The target is a MoaD/ThiS family protein from Fusobacterium.

Target sequence: MKINVKYLTKVQKVLGKKKEEFEIEQETDIKSFIENYLLKKHRELKDVFFSNGSYNEEILIFLNDNQETIEGSAKLGEGDNLTFMVAISGG

Starting nanobody, numbered sequentially along the chain: EVQLVESGGGVVQPGGSLRLSCAASGFTSGYHSEYWYRQAAGIERELIASIDANGRIKYVDSVKGRFTISRDNSENTMYLQMNSLRAEDTGLYYCARFTFTGRLWDDDDDTIDNYWGQGTLVTVSS

Predicted complex (target, then binder):
């Protein structure tokens, strides 16, 4: 299954890219995707996504233009668009 | 013009309460998530509470059970009720709004905007 990923704000800045495709073996939830695909491929995002051993509350996640949470039950499937960003960049 | 204006800050004794307001004006339609941040002297600005467009609310652990975020869409105003205040809650409190208008994936010209208020000072003094 192909998952389309877009990175904005601080996530884009840290990675140096805006868009990426991931191949996943089966439907997965957002938390499992982050842990097993995203952070495995892009270890530099660990400090963006985690703060003090827990997920960073400033991360926004959108699945097909709907806001989701990391702990939510939303499943990723073929052709889904997943966007990660940090909502507020301090000046 | 787009504005966020905080109010309700002041001086209070430990254990006291304050209610902050964040009045928004000049915003058009679109997705909004809204945030309270605080900044103590010499420390980076810290997110403390948020409410998204779907009404999902989150707090950081240091304020859970003491602070309550709410929103009155008819007045375009967000609130922060702060109870059981402590000296460590002293700081400048900011509201912020993140906005985007749909079609996030289809448009490389991102319609994402961040807005900040100027802050309201909260002092908890024994």
């Amino acid at each position: 299954m192909k998952i389309n990923v877009k990175y904005l704000t601080k996530v884009q800045k840290v990675l140096g890219k805006k868009k990426e495709e991931f191949e996943i073996e089966q439907e997965t939830d957002i938390k499992s995707f982050i842990e097993n695909y995203l952070l495995k491929k892009h270890r530099e995002l660990k400090d963006v996504f985690f703060s003090n051993g827990s997920y960073n509350e400033e991360i926004l996640i959108f699945l097909n233009d709907n806001q989701e949470t990391i702990e939510g039950s939303a499943k990723l499937g073929e052709g889904d668009n997943l966007t990660f960003m940090v909502a507020i960049s301090g000046g | 013009e787009v504005q966020l204006v905080e109010s309700g800050g002041g001086v209070v004794q430990p254990g006291g309460s304050l209610r902050l307001s964040c009045a928004a004006s000049g915003f058009t339609s679109g997705y909004h998530s809204e945030y309270w941040y605080r900044q103590a002297a010499g420390i980076e600005r810290e997110l403390i509470a948020s409410i998204d467009a779907n009404g999902r609310i989150k707090y950081v652990d240091s304020v859970k059970g003491r602070f309550t975020i709410s929103r009155d869409n008819s007045e375009n105003t967000m609130y922060l009720q702060m109870n059981s205040l402590r000296a460590e809650d002293t700081g400048l409190y900011y509201c912020a709004r993140f906005t985007f208008t749909g079609r996030l994936w289809d448009d490389d010209d991102d319609t994402i905007d961040n807005y900040w208020g100027q802050g309201t000072l909260v002092t908890v003094s024994s």

The structures and binding effects described here are a model's predictions, presumably sensible but never measured.

## Trial 1: D52N

D52N, in the binder's CDR2, is disfavored by the calculation. The substitution removes a negative charge while keeping nearly the same shape. Neither the starting design nor the variant can be placed reliably on the target, so no contact explains the result. The starting design remains the template, the best design so far and the one the next trial builds on.

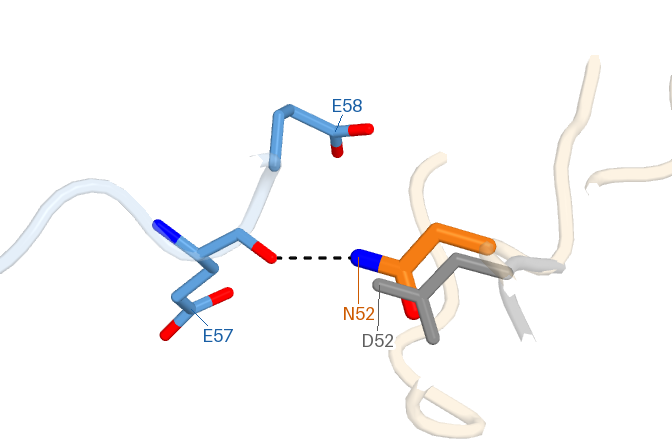
D52N near target E57 and E58, with the old binder laid onto the new pose, the old side chain in gray, the new one in orange and target residues in blue. Only one of the repeated predictions is pictured each time, with dashes for its possible hydrogen bonds; the text counts only contacts that most of the models share.

## Trial 2: Y35V and L104K

Y35V in CDR1 and L104K in CDR3 together give a predicted loss. One trades an aromatic ring for a small branched side chain, and the other puts a charge in place of a hydrocarbon. The binding mode is still uncertain, so neither can be read structurally, and both are dropped.

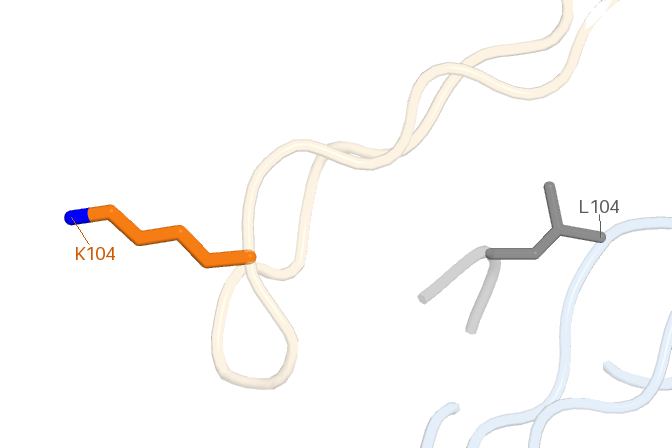
L104K, with the old binder laid onto the new pose and no target residue close enough to draw.

## Trial 3: I112L

The calculation favors I112L in CDR3, and this variant becomes the template. The nanobody now settles into a defined position, with its L112 against target L8. Leucine and isoleucine have the same volume, but isoleucine branches right beside the backbone. Moving the branch outward may help the side chain meet this hydrophobic loop residue, or may let CDR3 adopt a more suitable conformation.

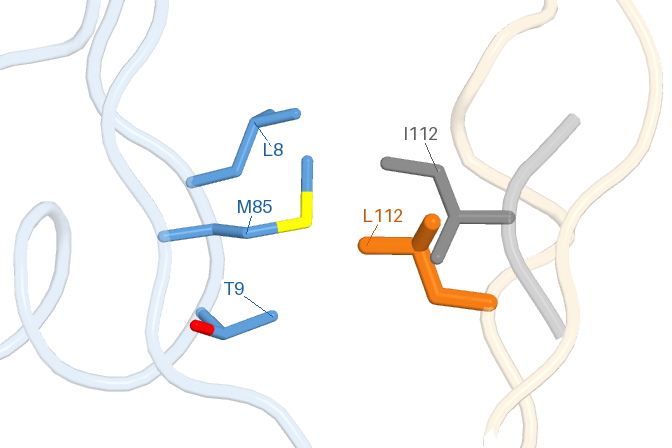
I112L with target L8, T9 and M85.

## Trial 4: S33A, A53S, T101S and L112I

Combining S33A in CDR1, A53S in CDR2, and T101S and the reversion L112I in CDR3 brings a predicted loss. Binder positions 33 and 53 give up glancing contacts with target L60 and Q67, respectively, while position 101 has no lasting contact in either form. The restored I112 lies against target L8 and T9, so isoleucine can evidently reach this patch.

Elsewhere, binder N54 gains a hydrogen bond to target Q67, but binder D52 and L104 stop packing against target Q67 and M85, respectively. The reversion is a natural suspect after trial 3, although the other three substitutions may contribute. The template keeps L112.

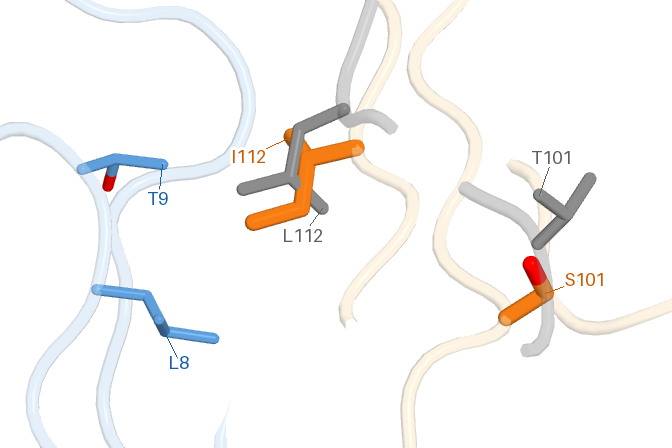
L112I and T101S with target L8 and T9.

## Trial 5: R97Y, F98V, R103K and L104T

The CDR3 set R97Y, F98V, R103K and L104T is disfavored. In the template, F98 spans a hydrophobic surface formed by target L60, M85, A87 and I88, of which valine reaches only A87 and I88. Binder L104 rests on target F62 and M85 and hydrogen-bonds through its backbone to target K6, whereas threonine merely brushes target K6 and D65. Binder K103 stays against target D65 without the salt bridge that arginine makes, and position 97 loses a faint contact with target I88.

Binder Y31 also lets go of target L60 and Q67. New hydrogen bonds from binder A53 and N54 to target Q67, and a contact between binder F100 and target M85, apparently cannot make up for the thinner hydrophobic coverage.

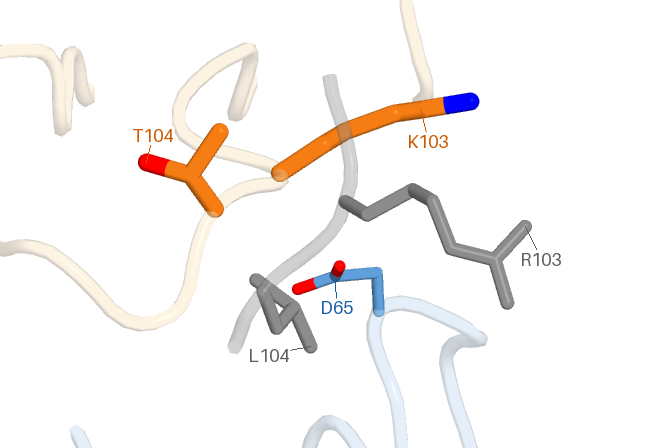
L104T and R103K near target D65, with the old binder laid onto the new pose.

## Trial 6: N54Q, F98M, L104R and D106Q

N54Q in CDR2, with F98M, L104R and D106Q in CDR3, produces a large predicted loss. The variant has no dependable placement, which leaves only the template's contacts to reason from. There, N54 and D106 just graze target Q67 and K6, while F98 and L104 cover the hydrophobic surface around target M85. Removing the ring and bringing a charge to that surface seem the likelier causes.

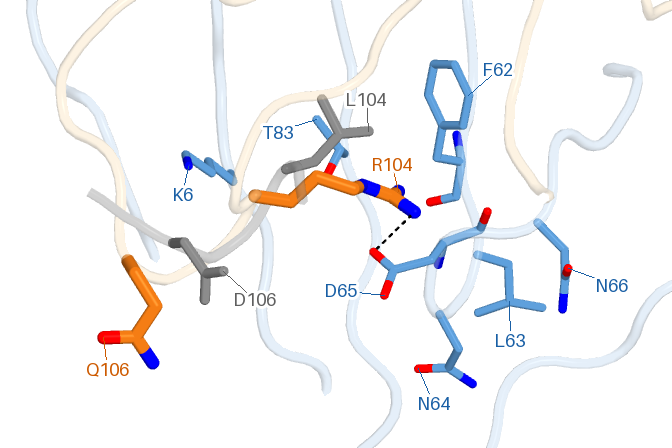
L104R and D106Q with target K6, F62, D65, T83 and their neighbors.

## Trial 7: K58R, R103P, L104I and D107L

K58R in CDR2, with R103P, L104I and D107L in CDR3, is strongly favored by the calculation, and all four enter the template. Binder R58 keeps the lysine's contact with target E57 and adds a salt bridge, an interaction well suited to its broad guanidinium group. Binder P103 gives up the salt bridge to target D65, but I104 now hydrogen-bonds to that aspartate through its backbone and nestles against target F62, D65 and T83.

Where binder D107 has no stable partner, L107 meets target L8 and makes a backbone hydrogen bond to target K6. Binder W105 gains its own backbone hydrogen bond to that lysine, and binder D109 bonds to the backbone of target T9. So much new main-chain bonding suggests that CDR3 fits better along the target's strand, perhaps stiffened by the proline, though no single substitution can take the credit.

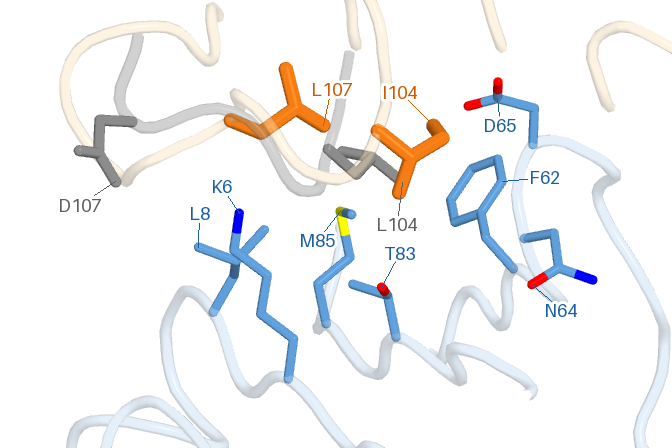
L104I and D107L with target K6, L8, F62, D65, T83 and M85.

## Trial 8: H32Q

H32Q in CDR1 leaves the prediction essentially unchanged. Neither histidine nor glutamine engages the target consistently, which fits an even exchange of polar side chains outside the contact surface. The template retains H32.

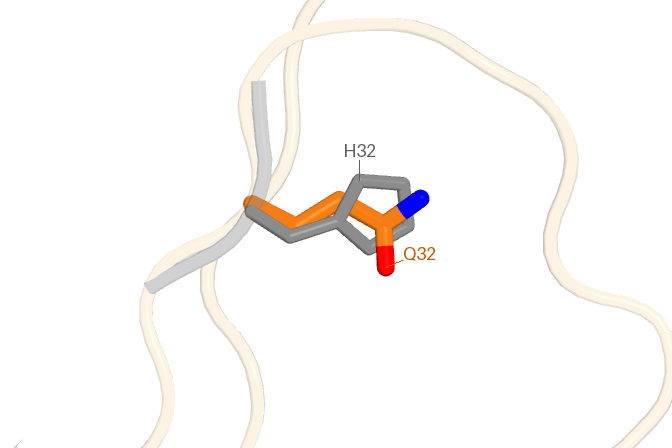
H32Q, with no target residue near enough to be shown.

## Trial 9: H32Y and L112V

Pairing H32Y in CDR1 with L112V in CDR3 gives a predicted loss. Binder position 32 still has no partner. In this template L112 lightly touches target T9 and M85, and the shorter valine retains only T9, which binder F98 now also contacts. Reduced reach or branching beside the backbone at 112 would fit the earlier preference for leucine over isoleucine. The contact changes are small, however, and the tyrosine could matter indirectly.

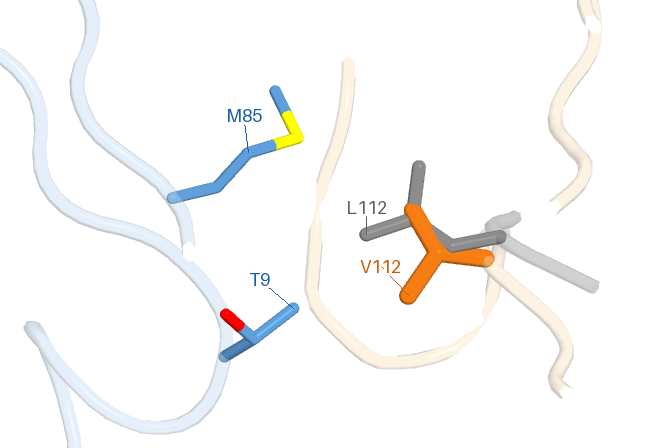
L112V with target T9 and M85.

## Trial 10: Y31I and H32Y

The neighboring CDR1 substitutions Y31I and H32Y are strongly disfavored. Binder Y31 lies against target L60, F62 and Q67 and hydrogen-bonds to the glutamine. A ring with a polar tip suits this border between hydrophobic and polar surface. Isoleucine keeps none of those contacts and only skims target D65, while binder Y32 again finds no partner.

Binder L107 also loses target L8, although binder A53 and N54 gain hydrogen bonds to target Q67. The loss of Y31 is the most plausible cause, but H32Y is never tested alone.

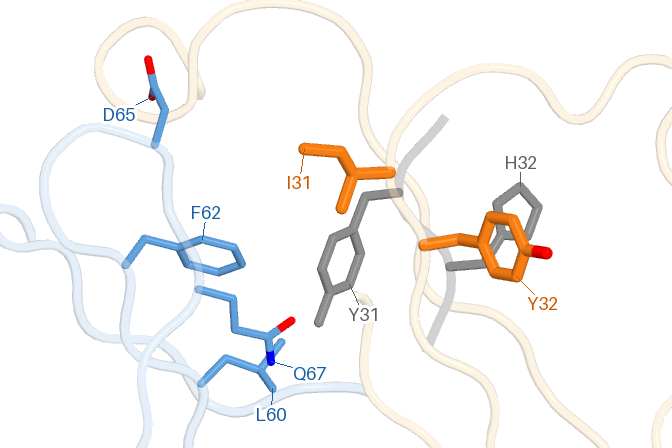
Y31I and H32Y with target L60, F62, D65 and Q67.

## Trial 11: R97K

R97K, at the base of CDR3, yields neither a predicted gain nor a loss. Both side chains are positive and make only marginal contact with target I88, so the interface seems to ask nothing specific of the guanidinium group. R97 stays in the template.

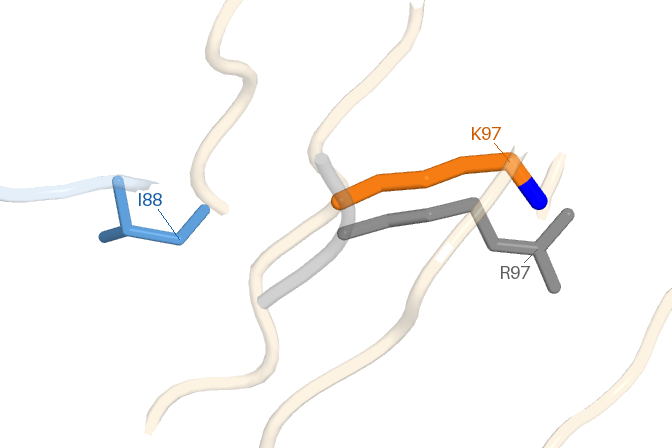
R97K beside target I88.

## Trial 12: A96V, I104K, D106Y and N114W

With A96V, I104K, D106Y and N114W in CDR3, the predicted loss is large, and the complex is no longer well defined. In the template, A96 and N114 both sit against target I88, so larger side chains may crowd it. Lysine at binder position 104 brings a charge to a site that includes target F62. Binder D106, with just a slight contact to target K6, is a less obvious suspect, but the four effects cannot be separated.

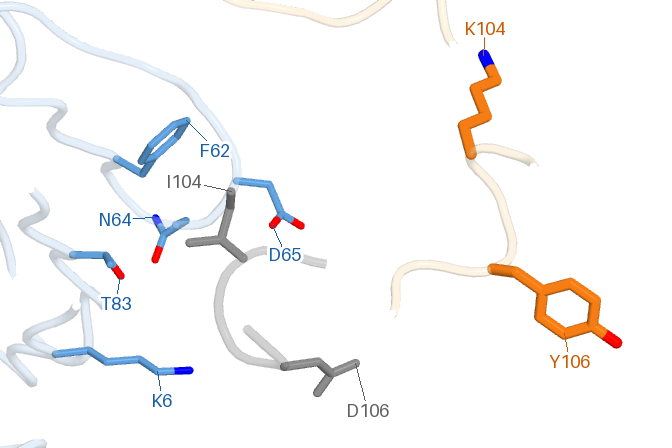
I104K and D106Y near target K6, F62, D65 and T83, with the variant laid onto the template's pose.

## Trial 13: D113R

D113R in CDR3 is a predicted gain and is carried forward. Neither side chain holds a persistent contact with the target, so direct contacts do not explain the result. Reversing the charge might improve long-range attraction to acidic target residues or alter how the loop sits, but both ideas are conjecture.

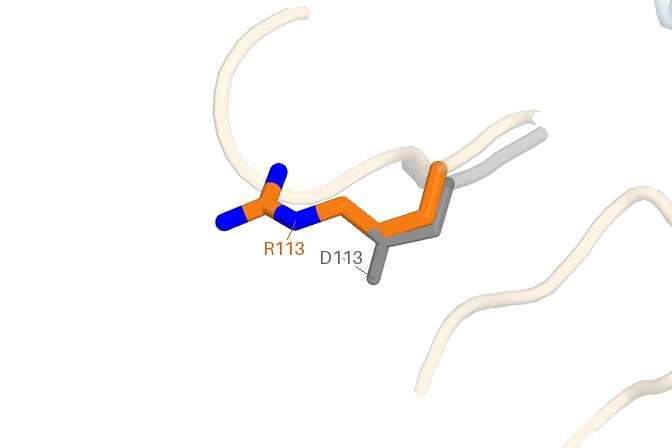
D113R, with no target residue within drawing range.

## Trial 14: E34D, I104L, L112V and N114T

The calculation strongly disfavors E34D in CDR1 combined with I104L, L112V and N114T in CDR3. Binder position 34 has no regular partner either way. Leucine at 104 still meets target F62, D65 and T83 but lacks the backbone hydrogen bond to D65. Binder L112, which rests on target L8 in the current template, becomes a valine that only grazes target T9.

At binder position 114, threonine stays against target I88, but the hydrogen bond moves from that residue's backbone to the backbone of target A87. Binder A96 and F98 both lose their contact with target I88. Each substitution is chemically conservative, yet together they appear to loosen several parts of CDR3 at once.

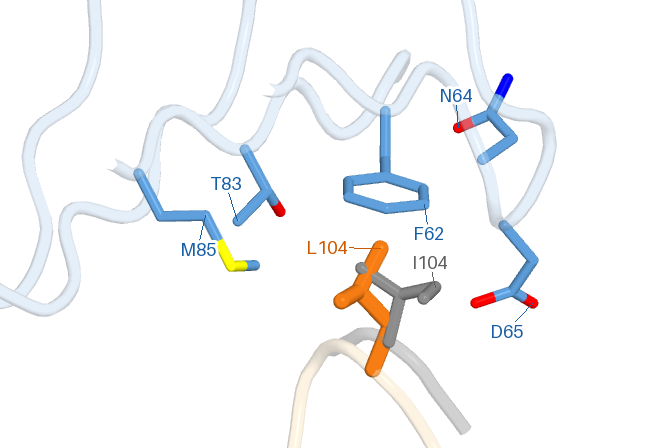
I104L with target F62, N64, D65, T83 and M85.

## Trial 15: Y31T, N54H, P103Y and W105I

Y31T, N54H, P103Y and W105I, spread across the three CDRs, lead to a large predicted loss and leave the nanobody without a trustworthy position. The template's W105 spreads over target N4, V5, K6, K19 and N81, and its backbone hydrogen-bonds to K6. A flat indole can lie against lysine chains and amide groups over an area that isoleucine is unlikely to cover.

The Y31 ring disappears at the same time, whereas binder N54 and P103 have only slight contacts to lose, with target Q67 and D65. The two missing aromatics probably dominate, though replacing the proline could also reshape the loop.

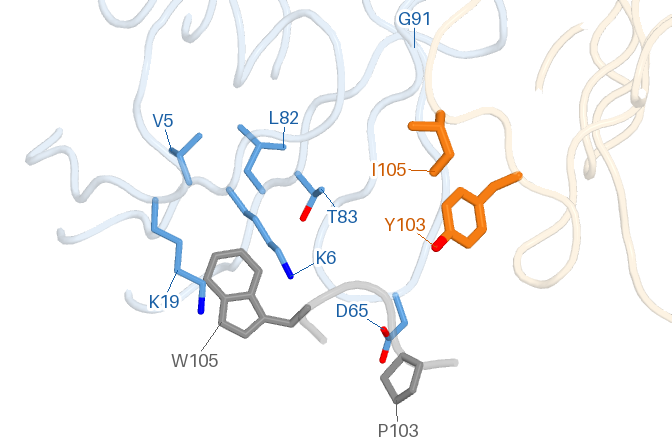
W105I and P103Y near target V5, K6, K19, D65 and T83, with the variant laid onto the template's pose.

## Trial 16: Y35F, F98W, D106Q and N114I

Y35F in CDR1 plus F98W, D106Q and N114I in CDR3 is heavily disfavored, and no clear binding mode remains. In the template, Y35, F98 and N114 all converge on target I88, while D106 lies at the fringe by target K6. Tryptophan may be too bulky for the phenylalanine's place, and isoleucine has no polar side chain to offer the backbone of target I88. Either could upset this cluster, as could the missing hydroxyl at binder position 35.

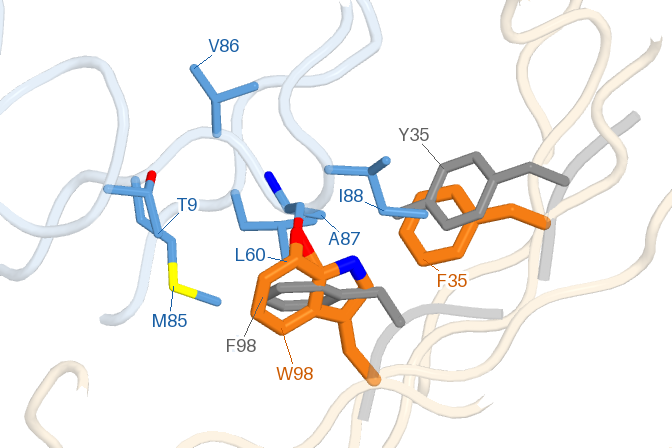
F98W and Y35F with target L60, M85, A87, I88 and nearby residues.

## Trial 17: F100T

On its own, F100T in CDR3 causes a large predicted loss. Binder F100 leans on target F62, and with threonine in its place the model cannot settle on a complex. That modest footprint understates the residue's importance. Its ring probably completes a hydrophobic cluster with binder Y31 and I104 around target F62, and it may support the CDR3 fold as well.

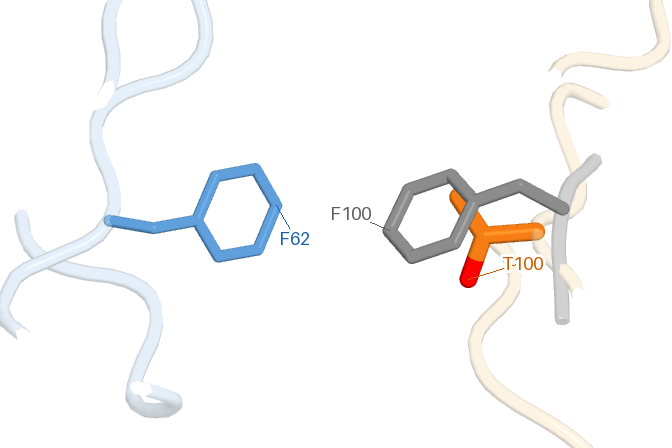
F100T beside target F62.

## Trial 18: I104K

The single CDR3 substitution I104K is strongly disfavored by the calculation. Isoleucine fits against target F62, D65 and T83, whereas the lysine variant cannot be docked with any certainty. Target D65 might look like a partner for a positive charge, but the site seems to need a compact nonpolar side chain. This substitution alone could account for the lost pose in trial 12, though that does not clear the others made there.

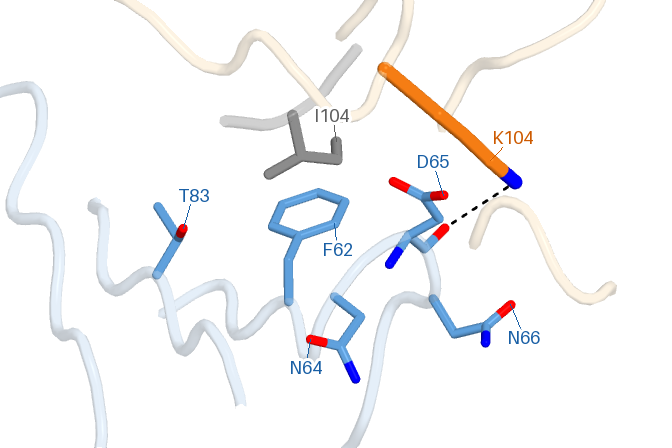
I104K with target F62, N64, D65, N66 and T83.

## Trial 19: A53G and T111E

A53G in CDR2 and T111E in CDR3 give a predicted gain, and both join the template. Alanine at 53 scarcely reaches target Q67, but glycine makes a backbone hydrogen bond to it, and binder N54 bonds to the same glutamine's backbone. Glycine's small size and flexibility may let the turn approach more closely. Similar bonds appear with alanine in the disfavored variants of trials 5 and 10, so they neither require glycine nor guarantee a gain.

Binder I104 also extends onto target L8 and M85, while binder L107 leaves target L8. Binder position 111 has no lasting contact before or after. This points toward A53G, without excluding a contribution from T111E.

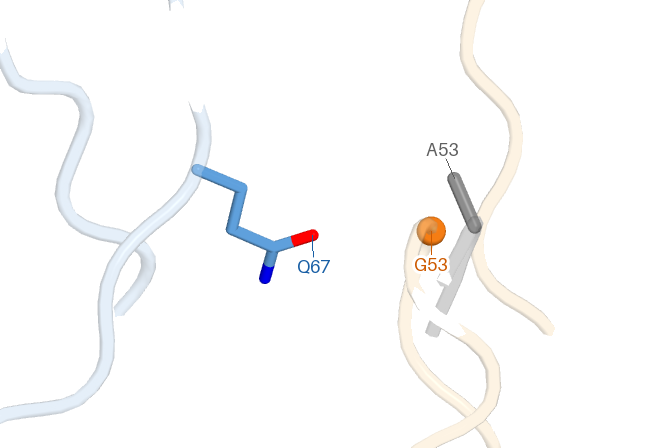
A53G beside target Q67.

## The final design and what the predictions favor

The best design is the one from trial 19, a large predicted gain over the start, with a confidently modelled interface. It carries A53G, K58R, R103P, L104I, D107L, T111E, I112L and D113R.

Final sequence: EVQLVESGGGVVQPGGSLRLSCAASGFTSGYHSEYWYRQAAGIERELIASIDGNGRIRYVDSVKGRFTISRDNSENTMYLQMNSLRAEDTGLYYCARFTFTGPIWDLDDDELRNYWGQGTLVTVSS

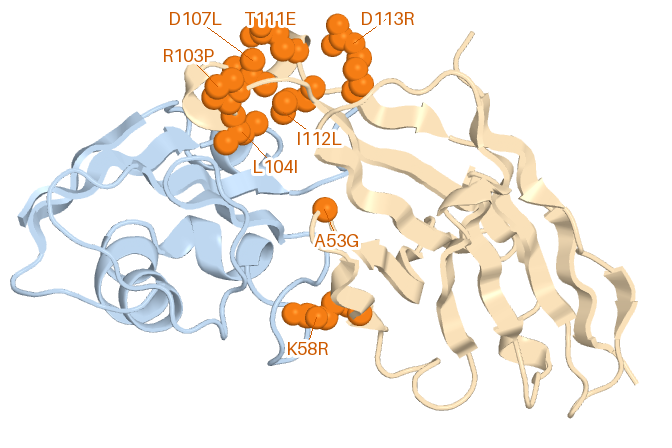
The whole final complex, with the target in pale blue, the binder in pale orange and the side chains that differ from the start as orange spheres.

The predictions favor a binder that covers the target's hydrophobic strand residues L60, F62 and M85, along with nearby L8, using closely fitted aromatic and aliphatic side chains. Single substitutions support phenylalanine over threonine at binder position 100, isoleucine over lysine at 104, and leucine over isoleucine at 112. Combined substitutions argue, less directly, for keeping binder Y31, F98 and W105. Target I88 forms a second focus, surrounded by binder Y35, F98 and N114 and the framework residues Y37 and W116.

Around this core, the favored designs make specific polar contacts. The CDR3 backbone at 104, 105 and 107 pairs with target D65 and K6, while binder D109 and N114 bond to the backbone of target T9 and I88, respectively. Binder Y31, D52, G53 and N54 hold target Q67, and arginine at binder position 58 forms a salt bridge with target E57. Arginine is also favored over aspartate at binder position 113, for reasons the contacts do not reveal.

The calculation disfavors designs that put a charged or polar side chain at binder position 104, strip the rings from 31, 98, 100 or 105, shorten 112 to valine, or add bulk around target I88. It tolerates conservative exchanges at the margins, such as H32Q and R97K, but at the center of the interface it favors keeping both hydrophobic character and shape.